# Building a better minibinder for a Sphingomonas response regulator

Target, a response regulator from Sphingomonas (possibly one domain of it): MRNGYGNTILVVDDEERIRSIIGEHLDECGFKTVLACNGDDALLLVKKCPEIDLIITDVKMPGILNGFDFIESALASRPTLRTIIMSGFTDEAETRRHVAQRFLIKPFTMSYLENEVYGLLEIDS

Starting binder, a 66-residue minibinder: QSPLEMEYDPLEAQFEALKEEVERNKKKRGKKKKKGRLTKLERDLILFEPFLKQFKAEIEEIEKQQ

In silico complex, binder last:
Amino acid sequence: MRNGYGNTILVVDDEERIRSIIGEHLDECGFKTVLACNGDDALLLVKKCPEIDLIITDVKMPGILNGFDFIESALASRPTLRTIIMSGFTDEAETRRHVAQRFLIKPFTMSYLENEVYGLLEIDS
Amino acid sequence: QSPLEMEYDPLEAQFEALKEEVERNKKKRGKKKKKGRLTKLERDLILFEPFLKQFKAEIEEIEKQQ
Repeated sequence: MRNGYGNTILVVDDEERIRSIIGEHLDECGFKTVLACNGDDALLLVKKCPEIDLIITDVKMPGILNGFDFIESALASRPTLRTIIMSGFTDEAETRRHVAQRFLIKPFTMSYLENEVYGLLEIDS
Repeated sequence: QSPLEMEYDPLEAQFEALKEEVERNKKKRGKKKKKGRLTKLERDLILFEPFLKQFKAEIEEIEKQQ
């Protein structure tokens, strides 16, 4: 039901409300969550926290690294990370959608996001 | 109406339907709910709203360039 997964998920989004509701939902699913508000801080967390198994990030964020840049840098450091990018409809992402293992086009539900997480982590639900 | 507005209008209708579902859910629950805790439907609504606003803004920008 809840527990037994043993996975830690990094959630990256500059919008505090979005970051909070995704984190809360994943916590209710039994995951441990780590939150970051930009790609630069997120990359530091990836380097400092080897327990992070999966990353969920928005594309458009303030700072030096957008979501694509962050994922590319994170995978360069740790190629085994599982990766999800959340993207808007008219984003330039069509040319870069291959950067992450999953590319979620907004709008999507929490249930849809949850199912993609389970699929990447190979958890039966 | 432009092709992009044709894609936007169904999304806006979907968002409005979700808002109504959230309100119906609140009425079924009455006024008692835990402070600060959001239902799954409320989380879906919060996730949807900024996307819709951004989509409309991007459509308007693209149409200015045409």

Response regulators are bacterial signalling proteins, typically switched by phosphorylation. The site here combines two kinds of surface. Target helices supply a greasy strip (I18, I21, I22, F89, M110) edged by charged and polar residues (R17, H25, E28, T90, S111, E114). Target loops add E15 and K60, along with the run K106, P107, F108 and T109.

The binder meets this site with two helices and the loop between them. From helix 1, L11 rests against target P107. From the loop, R37 pairs with target E28. Helix 2 does most of the work: I46, L47, F48, F51 and F55 cover greasy target residues, R43 reaches E24, H25 and E28, D44 hydrogen-bonds to the backbone of M110, and E58 pairs with K60.

Every structure and every outcome below is a model's prediction; none has been tested in the laboratory. Each mutant is compared with the reference, meaning the best design so far, and replaces it only if predicted to be better.

## L to Y at position 18

L18 sits on helix 1 and has no lasting contact with the target. The substitution swaps a greasy side chain for a larger aromatic one with a polar hydroxyl.

All told, the L18Y mutant is predicted to bind the target far more weakly, so the reference keeps L18. The model no longer places the binder with confidence, so no new contacts can be read. Since L18 does not touch the target, the harm may come from within the binder, where a bulkier, more polar group could disturb packing.

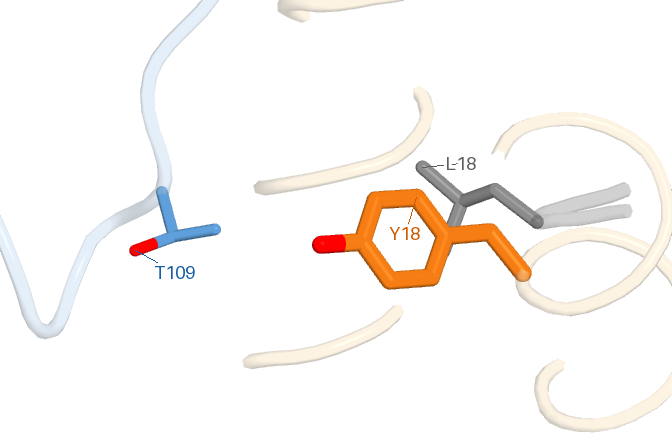
L18Y in close-up, with the old side chain in gray, the new one in orange and target residue T109 in blue. Each close-up shows one of several predicted models, with close polar atoms joined by dashes; some don't hold up in repeat predictions, and the text doesn't count them.

## K to E at position 53

K53 lies on helix 2 and makes no steady contact with the target. The substitution reverses its charge from positive to negative.

Here K53E is examined, and predicted binding is greatly enhanced by it. The mutant becomes the new reference, and E53 is carried forward. E53 now forms a salt bridge with target R17. Nearby, L47 reaches I22 and P50 settles against E15 and R17, while R43 gives up E24 and M110. The likely reason is charge: an acid suits the positive R17, where a lysine would be repelled.

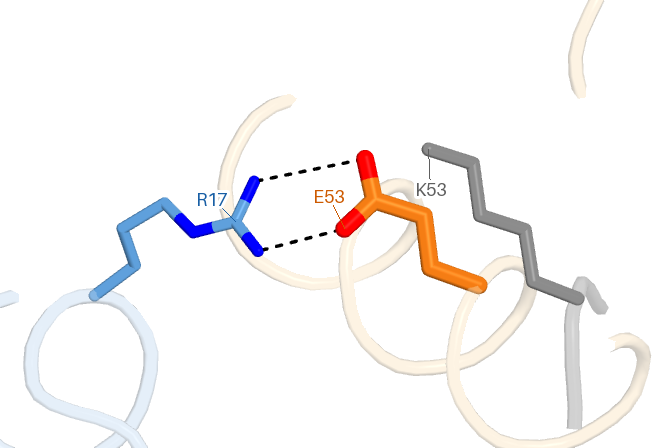
K53E in close-up, with target residue R17.

## E to Y at position 7 and Q to H at position 54

In the reference, E7 on helix 1 lies against target F89, and Q54 on helix 2 hydrogen-bonds to target K106. This mutant changes both.

It is the pair E7Y and Q54H whose consequences are reported here: predicted binding worsens severely, and the reference stands. Y7 finds no lasting contact, and H54 only grazes E15. L11 also leaves P107. Losing the link to K106 may contribute, but the pair cannot show which substitution does the damage.

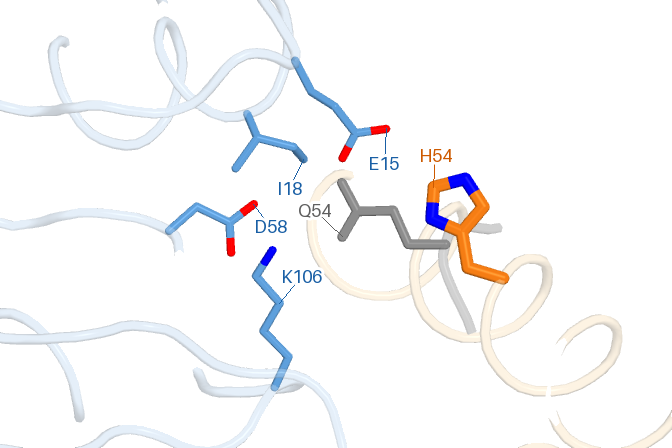
Q54H in close-up, with target residues E15, I18, D58 and K106.

## E to D at position 7

This substitution returns to E7, the helix 1 residue resting against target F89. Aspartate keeps the negative charge on a shorter side chain.

Once E7D is made, the modelled interaction with the target is badly undermined, and E7 stays in the reference. D7 no longer reaches F89. L11 also loses P107, and P50 loses E15 and R17, although K40 and R43 pick up contacts around H25, E24 and M110. As the charge is unchanged, the shorter reach is the likelier culprit.

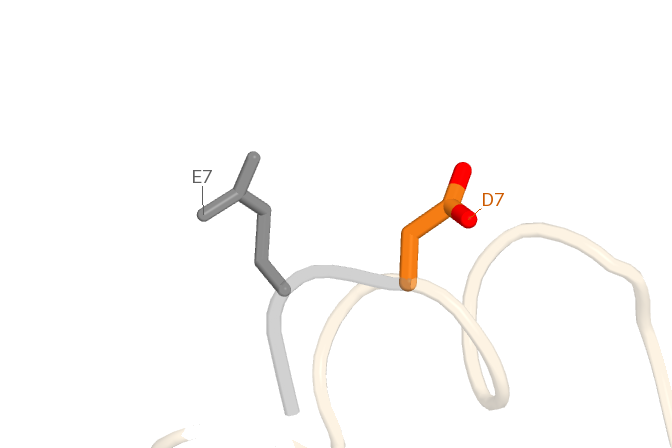
E7D in close-up, with the old binder laid onto the new pose and no target residue close enough to be drawn.

## Q to V at position 14 and D to A at position 44

Q14, on helix 1, makes only slight contact with target P107. D44, on helix 2, sits against T109 and hydrogen-bonds through its side chain to the backbone of M110. Both become small, greasy residues.

For the Q14V and D44A mutant, predicted affinity relative to the reference falls sharply, and neither change is kept. The binder has no reliable placement in the model. Alanine cannot make the side-chain hydrogen bond that D44 made, which is a plausible cause, though Q14V may share the blame.

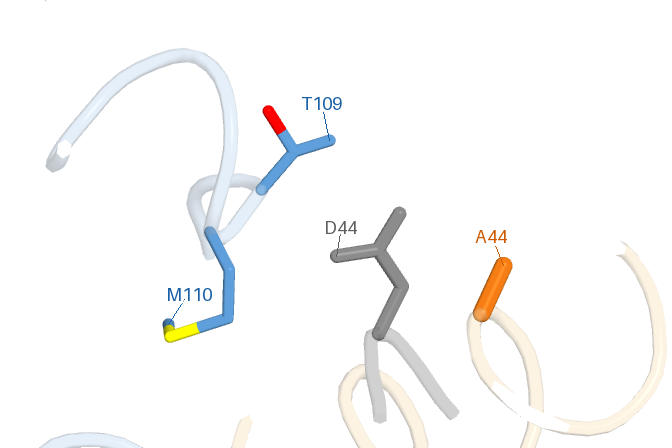
D44A in close-up, with target residues T109 and M110.

## L to F at position 11

L11 is the helix 1 residue that covers target P107. Phenylalanine is also greasy, but larger and aromatic.

With L11F, target binding is predicted to be greatly diminished, and L11 remains. F11 has no steady contact with the target, and E7 loses F89 as well. R37 gains a salt bridge with target D27, which evidently does not compensate. The bigger ring may simply not fit the space that leucine occupies.

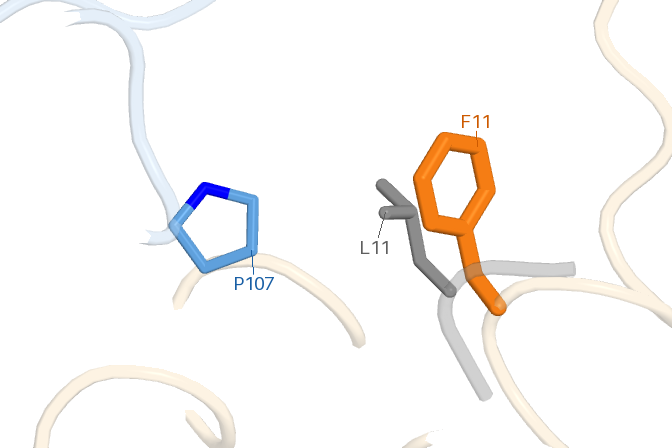
L11F in close-up, with target residue P107.

## F to K at position 48

F48 sits on helix 2, its ring against target P107. The substitution puts a long, positively charged side chain in its place.

All told, the F48K mutant is predicted to bind the target far more weakly, and F48 stays. No dependable pose emerges, so there are no new contacts to describe. A charged group is a poor replacement for a greasy ring against proline, which probably explains the loss.

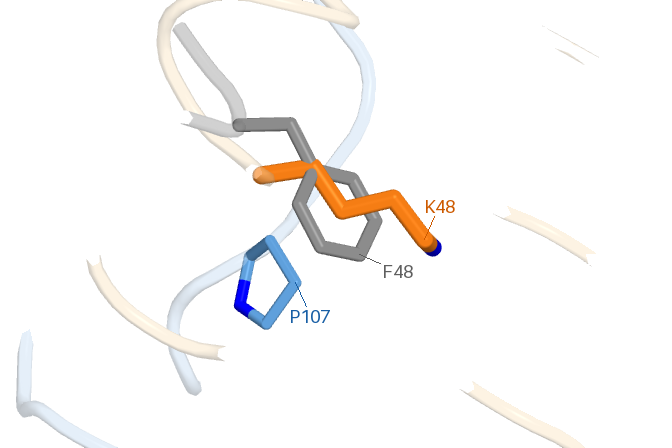
F48K in close-up, with target residue P107.

## E to W at position 49

E49, on helix 2, comes just within reach of target R17. Tryptophan replaces its negative charge with a large aromatic ring.

Here E49W is examined, and predicted binding is strongly diminished by it; the reference is unchanged. The model cannot settle on a pose. Removing a negative charge near the positive R17 may be part of the cost, and so may the added bulk.

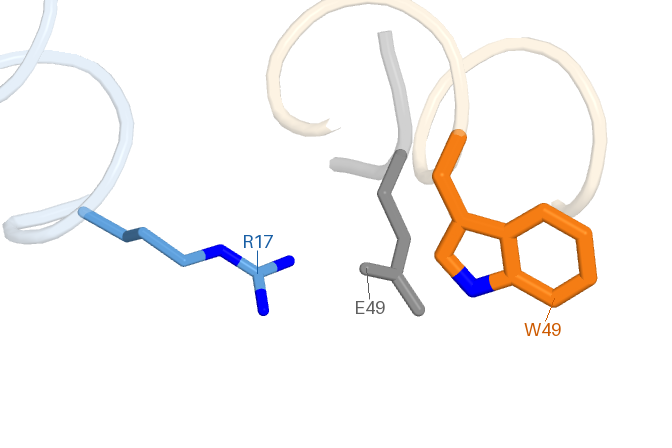
E49W in close-up, with target residue R17.

## Q to Y at position 54

Here Q54, whose side chain hydrogen-bonds to target K106, is changed on its own. Tyrosine brings an aromatic ring.

It is Q54Y whose consequences are reported here: predicted binding worsens severely, and Q54 is retained. Y54 does find partners, lying against F89 and T90, but the link to K106 is gone. R43 also loses its hydrogen bond to H25, and L47 pulls away from I22 and M110. More aromatic contact does not seem to repay the lost polar one, a reading that also fits histidine at this position.

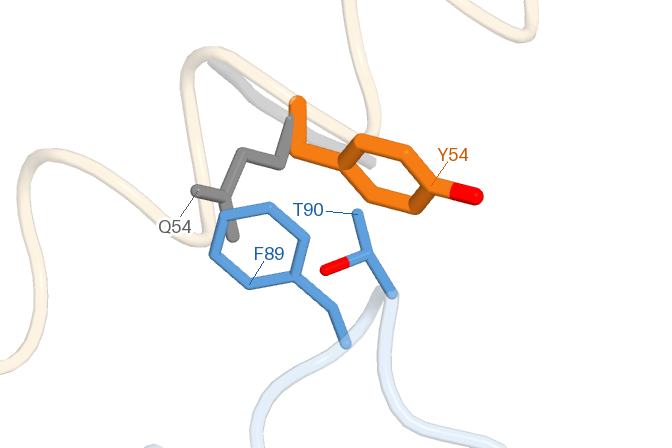
Q54Y in close-up, with the old binder laid onto the new pose and target residues F89 and T90.

## E to K at position 49

Position 49 is tried again, this time with its charge reversed. In the reference, E49 lightly touches target R17.

Once E49K is made, the modelled interaction with the target is undermined, plainly though less drastically than in many other mutants. The reference keeps E49. K49 holds no steady contact, while E7 loses F89 and L47 loses I22. Two positive charges, K49 and target R17, would be expected to repel each other.

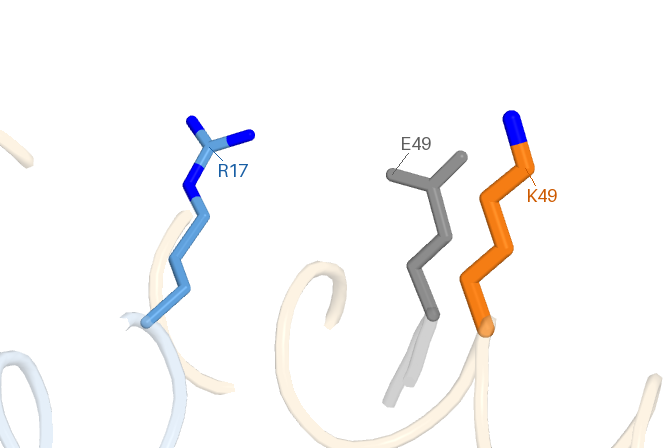
E49K in close-up, with target residue R17.

## F to T at position 55 and E to N at position 58

Both residues lie towards the end of helix 2. F55 covers target F89, and E58 pairs with K60 while touching and hydrogen-bonding to T90. The mutant puts a small polar residue at 55 and a neutral one at 58.

For the F55T and E58N mutant, predicted affinity relative to the reference falls sharply, so F55 and E58 both remain. Neither new residue keeps a steady contact, and on helix 1 both E7 and L11 lose theirs. An aromatic surface and a charge pair vanish together, so their separate costs stay unknown.

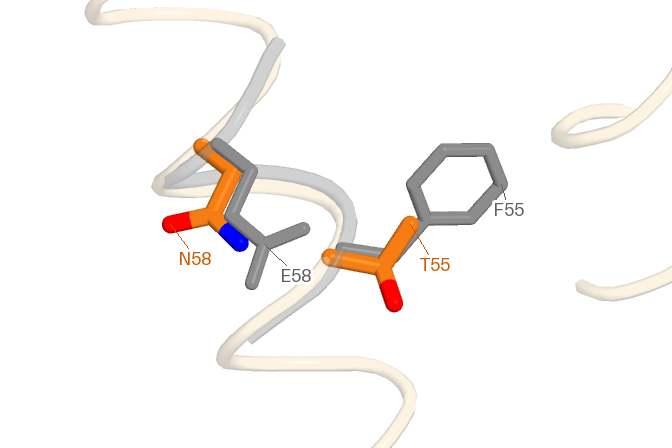
F55T and E58N in close-up, with the old binder laid onto the new pose and no target residue close enough to be drawn.

## K to E at position 40 and E to D at position 49

K40, at the start of helix 2, only brushes target S111, and E49 has its light contact with R17. One substitution reverses a charge; the other shortens an acid.

With K40E and E49D together, target binding is predicted to be greatly diminished, and neither is adopted. E40 still just brushes S111, while D49 loses its touch on R17. The negative E40 may be unwelcome near target E114, but the pair does not isolate that effect.

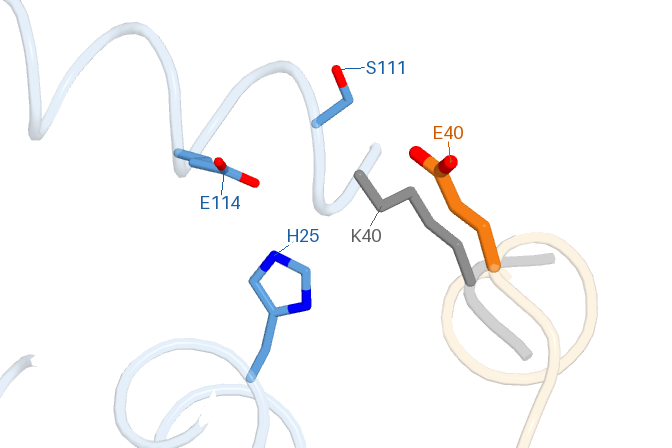
K40E in close-up, with target residues H25, S111 and E114.

## K to G at position 40

Now K40 changes alone, to glycine, which has no side chain to offer. What is at stake is the faint contact with target S111.

All told, the K40G mutant is predicted to bind the target about as well as the reference, which therefore stays as it is, with K40. G40 has no steady contact. Little was there to lose, which probably explains the level result.

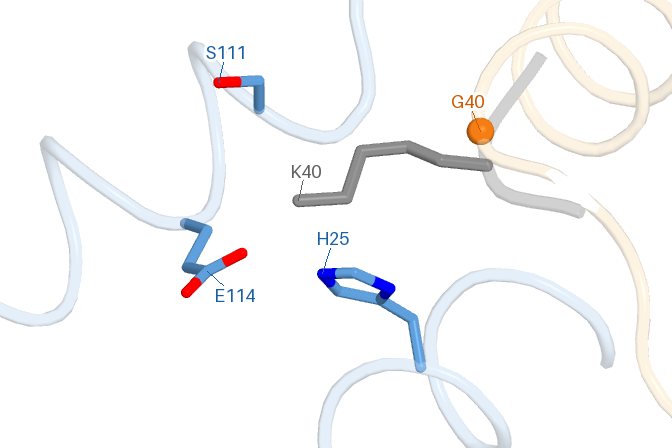
K40G in close-up, with target residues H25, S111 and E114.

## P to M at position 10

P10 lies on helix 1, with no steady contact to the target. Methionine is longer, flexible and greasy.

Here P10M is examined, and predicted binding is enhanced by it. The mutant becomes the new reference, carrying M10 alongside E53. M10 does not touch the target either; the only recorded gain is closer contact between R37 and target E28. The contacts do not really explain the improvement.

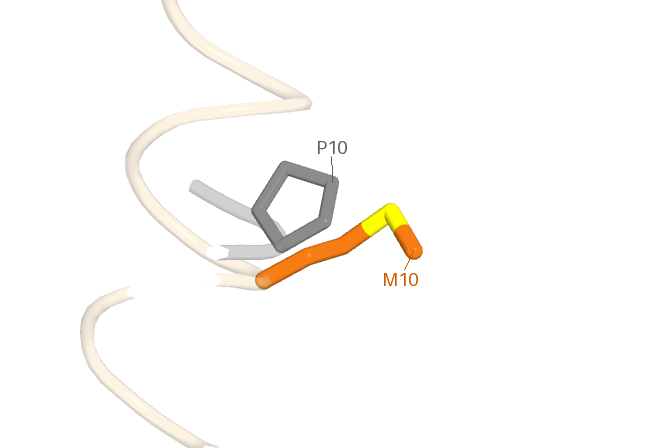
P10M in close-up, with no target residue close enough to be drawn.

## L to A at position 11

L11 still rests against target P107. Alanine is greasy too, but much smaller.

It is L11A whose consequences are reported here: predicted binding holds at about the same level, and the reference retains L11. A11 still touches P107, while R37 drifts close to target R2, a like charge. A small greasy residue appears sufficient here, whereas the larger phenylalanine was not tolerated.

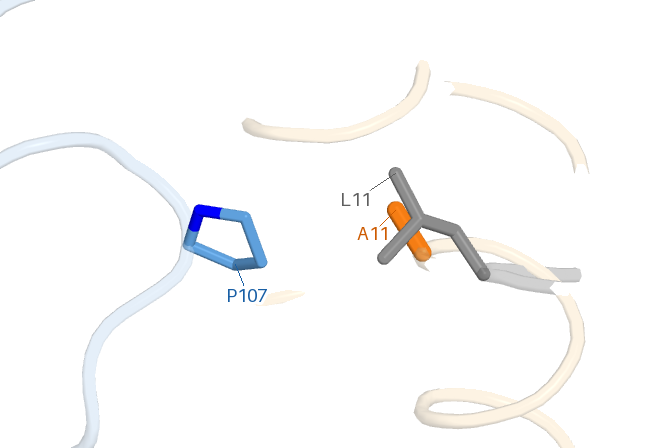
L11A in close-up, with target residue P107.

## D to Q at position 44 and E to Q at position 53

D44 touches target T109 and hydrogen-bonds to the backbone of M110; E53 forms the salt bridge with R17. Both acids become neutral glutamines.

Once D44Q and E53Q are made, the modelled interaction with the target is preserved roughly as in the reference, which keeps both acids. Q44 repeats the contacts of D44, and Q53 trades the salt bridge for a hydrogen bond to R17. Elsewhere, L47 loses F108, and E58 gains a hydrogen bond to the backbone of F89 but nears the like-charged D91. Polar groups that still hydrogen-bond probably account for the steady result.

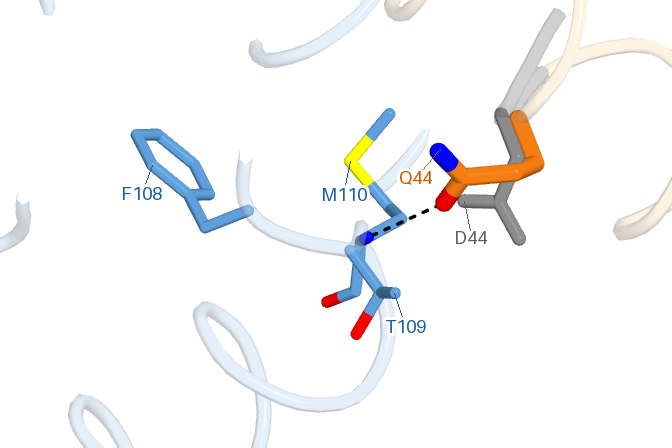
D44Q in close-up, with target residues F108, T109 and M110.

## R to K at position 43 and F to W at position 51

R43 touches target I21 and H25, hydrogen-bonds to H25 and pairs with E28. F51 covers I18, K106, P107 and F108. The first substitution keeps the positive charge; the second enlarges the aromatic surface.

For the R43K and F51W mutant, predicted affinity relative to the reference rises, and both changes are carried forward. K43 keeps all the contacts of R43 and adds M110. W51 keeps those of F51 and adds F89, which L11 now touches too, while L47 loses F108. The wider ring offers more greasy surface, a likely help, but the two substitutions are not separated.

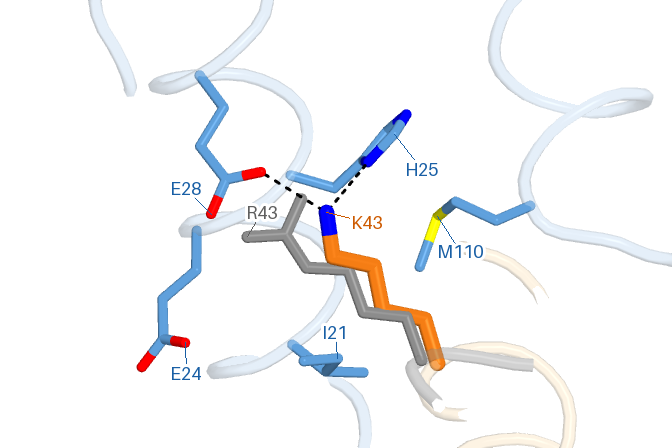
R43K in close-up, with target residues I21, E24, H25, E28 and M110.

## The best design

The last mutant is the overall best, predicted to be far better than the starting design. It carries P10M, R43K, F51W and K53E: QSPLEMEYDMLEAQFEALKEEVERNKKKRGKKKKKGRLTKLEKDLILFEPWLEQFKAEIEEIEKQQ

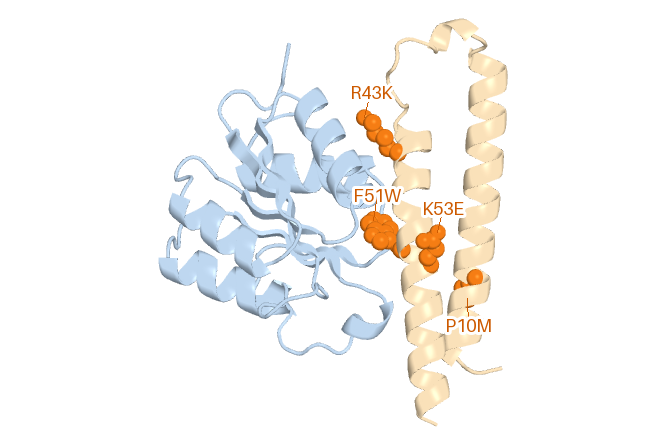
The whole final complex, with the target in pale blue, the binder in pale orange and the side chains that differ from the start as orange spheres.

## What this target wants from a binder

The predictions favor a greasy face on helix 2. I46 and L47 cover the target's I18, I21, I22 and M110, while F48, W51 and F55 cover F89, P107 and their neighbours. Lysine at 48 is predicted to be very costly. Tryptophan at 51 looks favorable, and an aromatic at 55 looks worth keeping, though each was tested only alongside another change. At 11, a leucine or alanine suits P107; phenylalanine does not.

Around that face, charge should complement the target. Positive residues at 37 and 43 answer E28, and an acid at 58 answers K60. At 53, glutamate is much better than lysine opposite R17, and glutamine may serve. Glutamate is also the safest choice at 49, where lysine and tryptophan both lose ground. Position 40 tolerates glycine, while glutamate there remains doubtful, having been tried only in a pair that failed.

Some positions need a particular reach or polarity. Position 44 wants a side chain that can hydrogen-bond to the backbone of M110, as aspartate and glutamine do. Position 54 favors glutamine, with its link to K106, over an aromatic ring. Position 7 favors glutamate over the shorter aspartate. Finally, residues without target contacts still matter: tyrosine at 18 is predicted to hurt and methionine at 10 to help, for reasons the contacts leave open.